Antibody Fv designs against a DUF1844 domain-containing protein

Target, from unclassified Candidatus Omnitrophota (residues unprefixed): MNLVTSLGMQAMMHLGEIPHPETNQPEEDLQAAREMIELLMALQEKTRGGLSLQEDKTLSGLVSELQIKFSQKA

Starting Fv (heavy chain H:, light chain L:, each numbered sequentially): VH: QVKLQQSGAEFVKAGASVKLSCKTSGYTFTLLYIHWVKQSPGQGLEWIGEIDLDGAGTNYNQKFKGKATLTVDKSSSTAYMHLNSLTSEDSAVYYCTSVGVFFSSWGQGTTVTVSS VL: DIELTQSPLSLPVSLGDQASISCTSSQSLEDIPVFLPFHWYLQKPGQSPKLLIYTVSFLESGVPDRFSGSGSGTDFTLKISRVEAADLGIYFCSQEYGDQLTFGGGTKLEIK

Structure prediction before any mutation:
Amino acid sequence: MNLVTSLGMQAMMHLGEIPHPETNQPEEDLQAAREMIELLMALQEKTRGGLSLQEDKTLSGLVSELQIKFSQKA
Amino acid sequence: QVKLQQSGAEFVKAGASVKLSCKTSGYTFTLLYIHWVKQSPGQGLEWIGEIDLDGAGTNYNQKFKGKATLTVDKSSSTAYMHLNSLTSEDSAVYYCTSVGVFFSSWGQGTTVTVSS
Amino acid sequence: DIELTQSPLSLPVSLGDQASISCTSSQSLEDIPVFLPFHWYLQKPGQSPKLLIYTVSFLESGVPDRFSGSGSGTDFTLKISRVEAADLGIYFCSQEYGDQLTFGGGTKLEIK
Repeated sequence: MNLVTSLGMQAMMHLGEIPHPETNQPEEDLQAAREMIELLMALQEKTRGGLSLQEDKTLSGLVSELQIKFSQKA
Repeated sequence: QVKLQQSGAEFVKAGASVKLSCKTSGYTFTLLYIHWVKQSPGQGLEWIGEIDLDGAGTNYNQKFKGKATLTVDKSSSTAYMHLNSLTSEDSAVYYCTSVGVFFSSWGQGTTVTVSS
Repeated sequence: DIELTQSPLSLPVSLGDQASISCTSSQSLEDIPVFLPFHWYLQKPGQSPKLLIYTVSFLESGVPDRFSGSGSGTDFTLKISRVEAADLGIYFCSQEYGDQLTFGGGTKLEIK
């Protein structure tokens, strides 16, 4: 779960949805955001069938909603 | 971005049924669940159930099984709630809402008033 | 099923006060804590609930930064650093853990 949290926070940061920790300002880096989302998708695939119901629902929702936020900015 | 538009107020007699609608717009993917929530005067929010707009899968609060039936018309992106055998205890504002990890959108509410 | 218990039920304040509202769940909510679908709403008379804080601690667009959310496990808190008149109303916490959406009983923030 710590890896999911880290990747999700980085994706949100690179989408400009939360402030960058060093500048305390929103900063977009869509290539970095894509990379974080792709890592989450790979993690989702590698953990298929090994997650609790709630873990699977939250991870799937996170991936889907990040993909939508990404598409709105691309 | 998800927008929910609910049908107008209902004034119905006890024993009747009513069908409320919730039209959705502003999205194009299949993970959207529509929840229905009851708010009686002077009471909090009670979850009635949810329906998947794409697959029409449902999950109900046990308290509302037999009272409420949730359906969806996928072609119009509209969720429906049918309330049967109405009593004065069913008089309330009913909301549809969509909730996700990063968002929550609510319809404007539909007031149902049940007369004896 | 998971119950959410809010405290206090009524919170009388003067404008400019700090306010703190607690929401306690009957079960731990820690599977993916930062992205938990745990939200705070403000409802004014005659209106639908309005999202203030999503996913425990993120402010919805247009919500001033005097609002903050925090918590994990069973204990969650909404804070207002300096209450303004626009902040008055009933606050609800909510969660969608598992297959059910549940709400706290509400906290009325009002002028004393």

All structures and binding effects here are computational predictions, not measurements.

Design 1. The mutations are D to H at position L:31 and V to I at L:34, in CDR-L1. L:D31 has no stable contact, and L:V34 rests on T5. If both are introduced, binding is predicted to weaken. The variant has no reliable pose, so contacts cannot explain why.

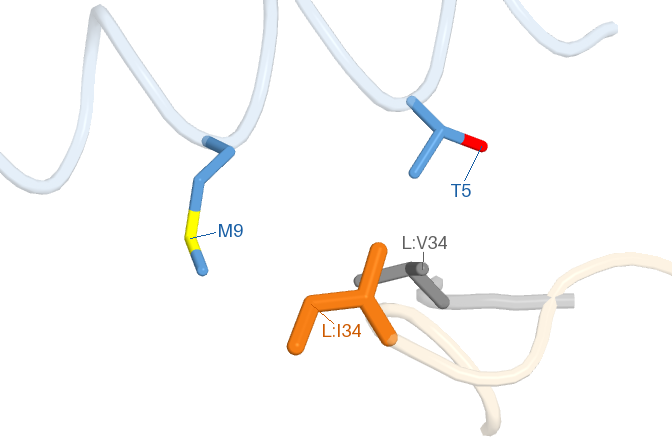
V to I at L:34 near T5 and M9, with the old side chain gray, the new one orange and target residues blue. Dashes in these pictures mark polar contacts in a single prediction; the description keeps to bonds found in a majority of the models.

Design 2. P to F at L:33 and P to I at L:37 replace one proline grazing T5 and another without lasting contact. Predicted engagement intensifies greatly, making this the baseline. L:F33 brushes N2, V4 and E55, and L:I37 brushes T58. L:D31 gains a backbone hydrogen bond to N2, L:V34 reaches E55 and H:V101 meets L62. Removing the prolines may let the loop settle differently.

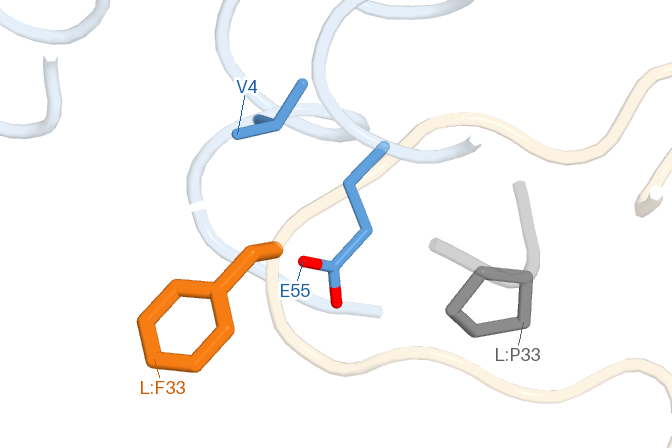
P to F at L:33 near V4 and E55, with the old binder laid onto the new pose.

Design 3. E to Q at H:50 alters a salt-bridge partner of K57, and G to A at H:100 enlarges a residue skimming E65. Note: the pair is expected to weaken the complex greatly. H:Q50 keeps only a hydrogen bond to K57. H:A100 presses on E65, while H:V101 stops packing there and H:F102 leaves K69. Lost charge pairing or a crowded CDR-H3 could be responsible.

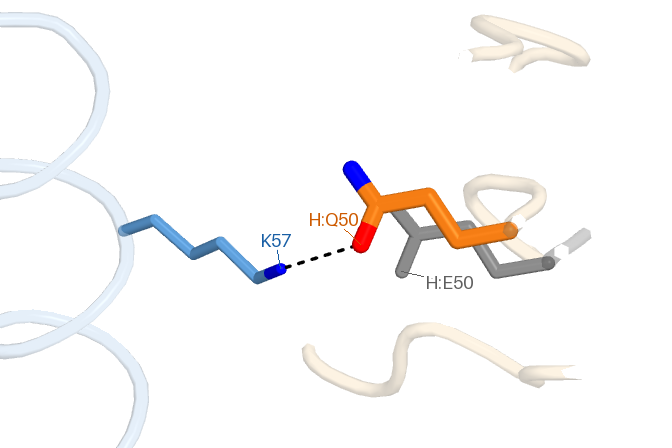
E to Q at H:50 beside K57.

Design 4. D to H at L:31 and V to I at L:34 return, with F to P at L:35. L:D31 bonds to N2 but sits against the like-charged E55; L:V34 touches E55 and T58; L:F35 covers T5, M9 and L62. With all three, predicted binding improves greatly, giving a new baseline. L:H31 keeps the N2 bond without the repulsion, L:I34 adds Q54 and its own backbone bond to N2, and L:P35 lies on V4, T5 and T58. The pair that fared poorly in design 1 apparently depends on the surrounding loop.

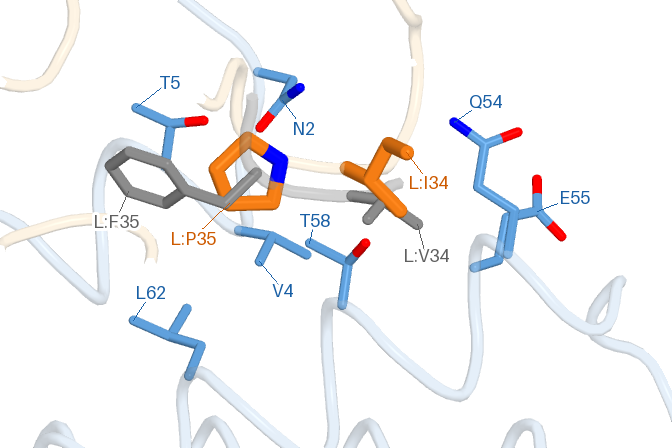
F to P at L:35 and V to I at L:34 among N2, V4, T5, Q54, E55, T58 and L62.

Design 5. F to W at H:102 enlarges a CDR-H3 residue that contacts G8, M9, M12, L62 and L66 and bonds to E65 through its backbone. Modelled engagement wanes sharply. H:W102 loses L66 and that hydrogen bond, and H:Y27 leaves I68. The indole is probably too bulky for this hydrophobic site between helices.

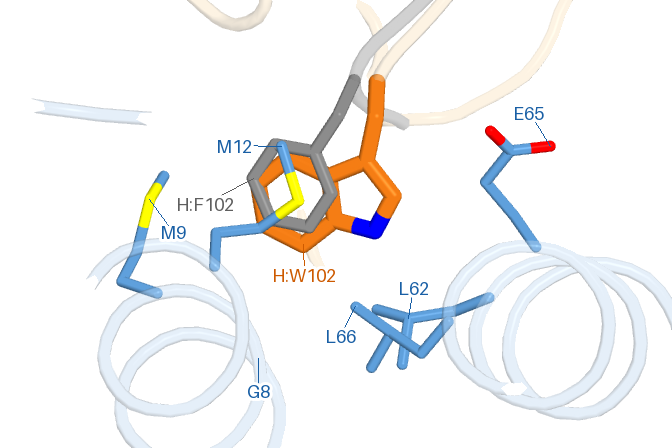
F to W at H:102 among G8, M9, M12, L62, E65 and L66.

Design 6. The mutations are Y to L at H:33, F to I at H:103 and I to V at L:34. The old residues touch, respectively, K57, E65, and N2, Q54, E55 and T58. Note: the set is expected to weaken the complex. H:I103 adds a backbone bond to E65, but H:L33 loses K57 and L:V34 loses N2 and Q54. The losses plausibly outweigh the gain.

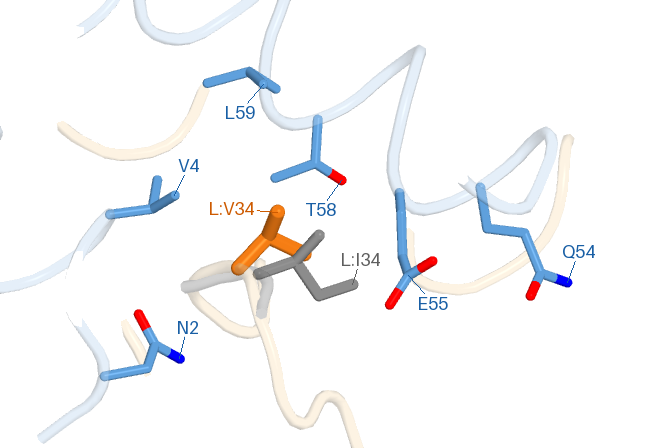
I to V at L:34 near N2, V4, Q54, E55, T58 and L59.

Design 7. Y to H at H:27 and F to Y at H:29 change rings resting on I68, while G to T at H:100 adds a side chain beside E65. If these are introduced, binding is predicted to weaken. Both rings retain I68. H:T100 hydrogen-bonds to E65, but the backbone bonds from H:V101 and H:F102 disappear. Glycine may be what lets that backbone approach.

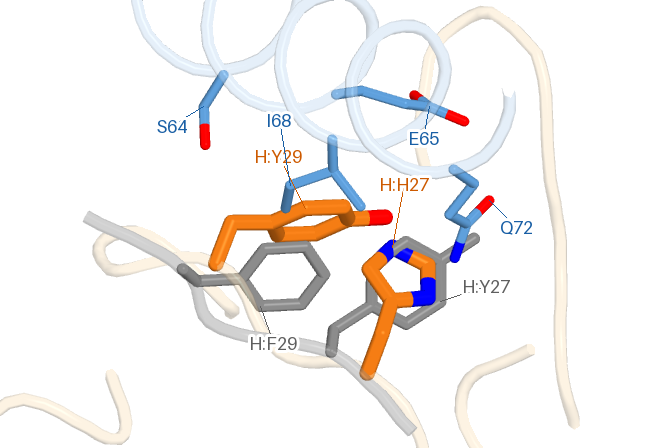
Y to H at H:27 and F to Y at H:29 near S64, E65, I68 and Q72.

Design 8. H to D at L:31 reverts a residue that leans on E55 and bonds to N2. Computed engagement wanes, and the baseline stands. L:D31 loses both interactions and puts a negative charge near E55. This single mutation supports a share for histidine in the gain of design 4, probably through avoided repulsion.

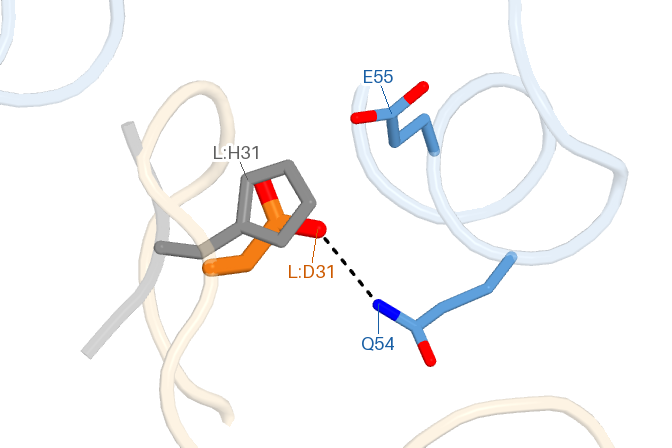
H to D at L:31 near Q54 and E55.

Design 9. Y to F at H:27 removes the hydroxyl from a CDR-H1 ring touching I68. Note: this is expected to leave the complex about unchanged, so the baseline stays. H:F27 has no persistent contact, suggesting that packing on I68 contributes little.

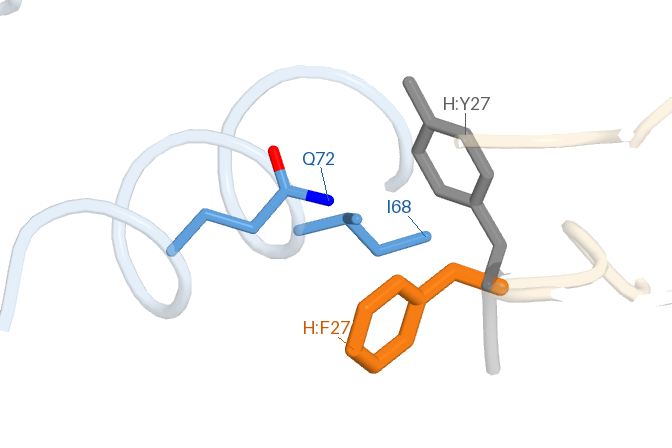
Y to F at H:27 near I68 and Q72.

Design 10. F to I at L:33 shrinks a residue nestled among V4, L43, L51, E55 and L59, and Y to L at L:97 replaces one grazing Q54. With both, predicted binding stays about the same, and neither is kept. L:I33 retains only E55, while L:L97 still grazes Q54. New contacts may compensate: H:L31 with S64, L:P35 with L62, and a backbone bond from L:L36 to T5.

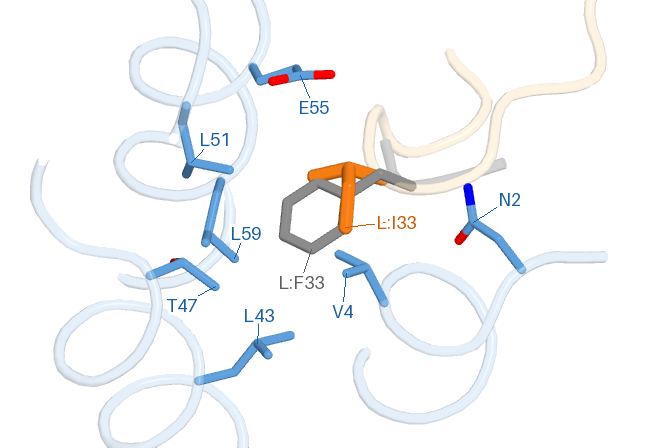
F to I at L:33 among N2, V4, L43, T47, L51, E55 and L59.

Design 11. F to L at H:102 trades the ring against G8, M9, M12, L62 and L66 for a smaller, branched chain. Predicted engagement intensifies, and this becomes the baseline. H:L102 gives up G8, keeps the rest and its backbone bond to E65, and adds packing against E65 and K69. L:T55 now meets M9. Leucine seems to fit between the helices better than either ring.

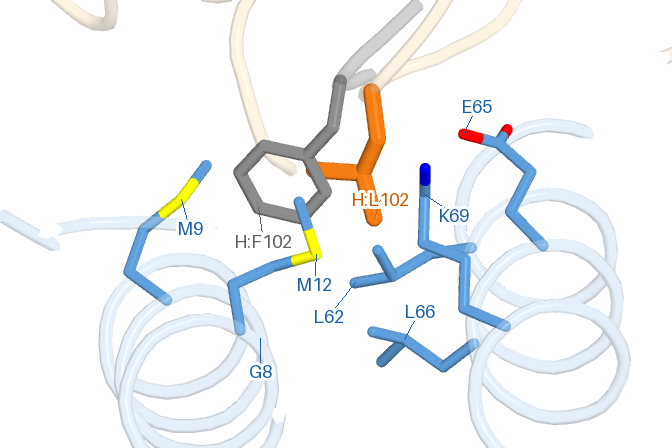
F to L at H:102 among G8, M9, M12, L62, E65, L66 and K69.

Design 12. The mutations are Y to S at H:27, F to L at H:29 and F to M at L:58. H:Y27 touches I68, H:F29 currently has no firm contact, and L:F58 covers M9 and I18. Note: together they are expected to weaken the complex. H:S27 loses I68, H:L29 finds S64 and L:M58 keeps both partners. H:L102 slips off M9 and L:I34 off Q54, so the cost may be indirect.

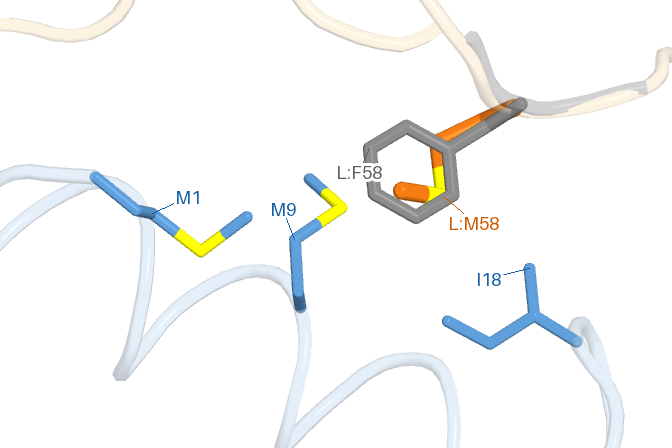
F to M at L:58 near M1, M9 and I18.

Design 13. F to V at H:103 shortens a residue against E65, and P to H at L:35 replaces the proline on V4 and T5. If both are introduced, binding is predicted to weaken greatly. No dependable pose emerges. Altered loop shapes are a possible cause, but no contacts are available to test this.

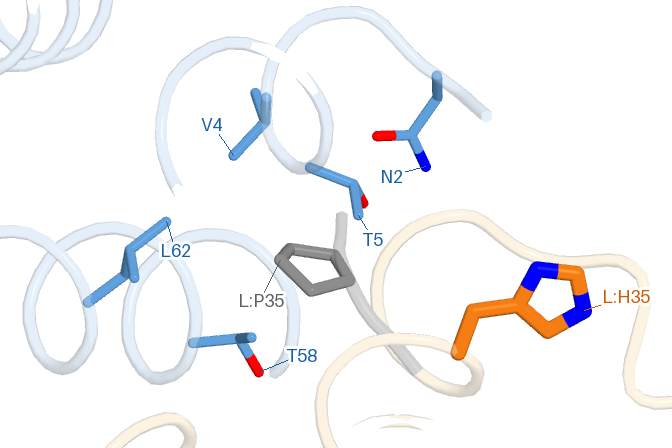
P to H at L:35 near N2, V4, T5, T58 and L62, with the variant laid onto the earlier design's pose.

Design 14. Y to H at H:27, Y to W at H:33 and I to D at L:37 change residues touching I68, K57 and, lightly, T58. Modelled engagement wanes sharply. H:W33 keeps K57, but H:H27 and L:D37 lose their partners, H:L102 loses K69 and L:I34 loses Q54. Added bulk or the new charge may shift the loops.

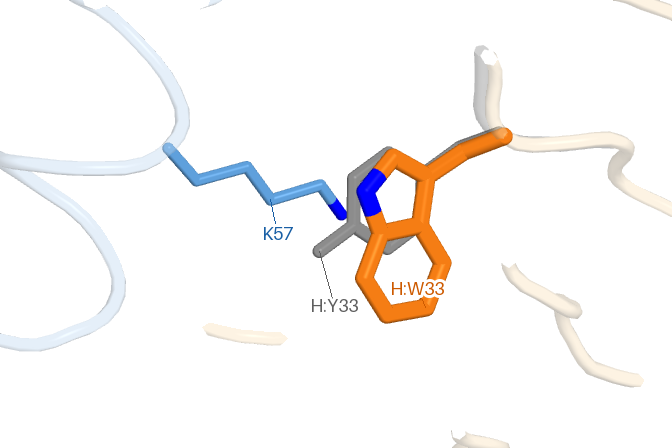
Y to W at H:33 beside K57.

Design 15. Y to F at H:27 and at H:33 accompanies Y to T at framework position L:54. These tyrosines contact I68, K57 and M12, respectively. Note: the set is expected to weaken the complex greatly. H:F33 retains K57, but H:F27 loses I68, L:T54 loses M12 and H:L102 loses M9 and K69. Since the H:27 mutation was neutral in design 9, the uncovered M12 or the missing H:33 hydroxyl is the likelier cause.

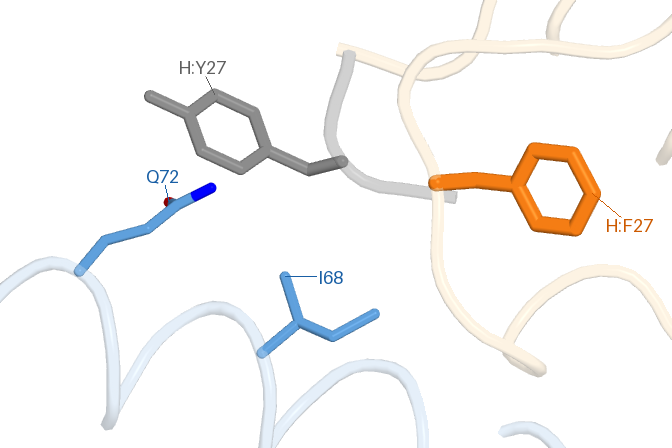
Y to F at H:27 near I68 and Q72.

Design 16. The mutations are L to M at H:102, F to L at L:33 and P to E at L:35. H:L102 occupies the site around M12 and L62; L:F33 touches V4, L43, L51 and L59; L:P35 touches V4 and T5. With all three, predicted binding weakens greatly. The pose is too uncertain to assign a cause, though glutamate seems poorly suited to sit against V4.

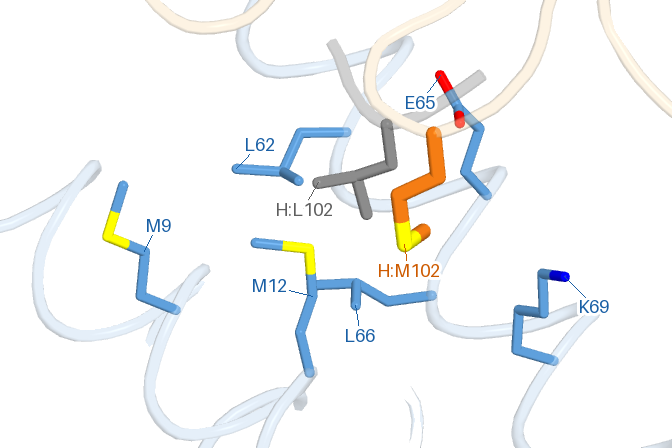
L to M at H:102 among M9, M12, L62, E65, L66 and K69.

Design 11 is the best overall, with a confidently modelled interface and predicted binding far better than the start. It carries the mutations of designs 2, 4 and 11.

Its sequence: VH: QVKLQQSGAEFVKAGASVKLSCKTSGYTFTLLYIHWVKQSPGQGLEWIGEIDLDGAGTNYNQKFKGKATLTVDKSSSTAYMHLNSLTSEDSAVYYCTSVGVLFSSWGQGTTVTVSS VL: DIELTQSPLSLPVSLGDQASISCTSSQSLEHIFIPLIFHWYLQKPGQSPKLLIYTVSFLESGVPDRFSGSGSGTDFTLKISRVEAADLGIYFCSQEYGDQLTFGGGTKLEIK

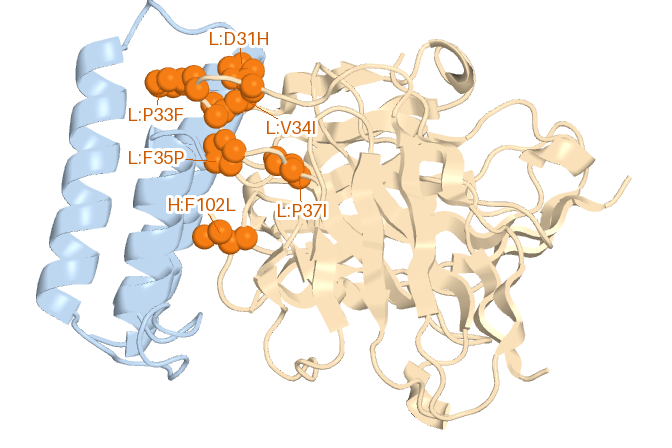
The whole final complex, target pale blue and binder pale orange, with side chains that differ from the start as orange spheres.

The predictions favor a medium-sized hydrophobic residue at H:102, leucine ahead of phenylalanine and tryptophan, against M9, M12, L62 and L66. L:Y54 and L:F58 cover the adjoining M12, M9 and I18. E65 takes backbone hydrogen bonds from H:V101 and H:L102, with glycine preferred at H:100. K57 is met by the acids H:E50 and L:E96 and the ring of H:Y33.

In CDR-L1, the favored combination is histidine at L:31 beside E55, isoleucine at L:34 and proline at L:35 over V4 and T5, with backbone bonds to N2. Phenylalanine at L:33 reaches V4, L43, L51 and L59, although isoleucine appears tolerable. The H:27 contact with I68 looks dispensable.

The clearest things to avoid are an acid at L:31 and tryptophan at H:102. Neutralizing H:E50, enlarging H:G100, and replacing H:Y33, L:Y54 or L:P35 are also disfavored, though only on evidence from combined mutations.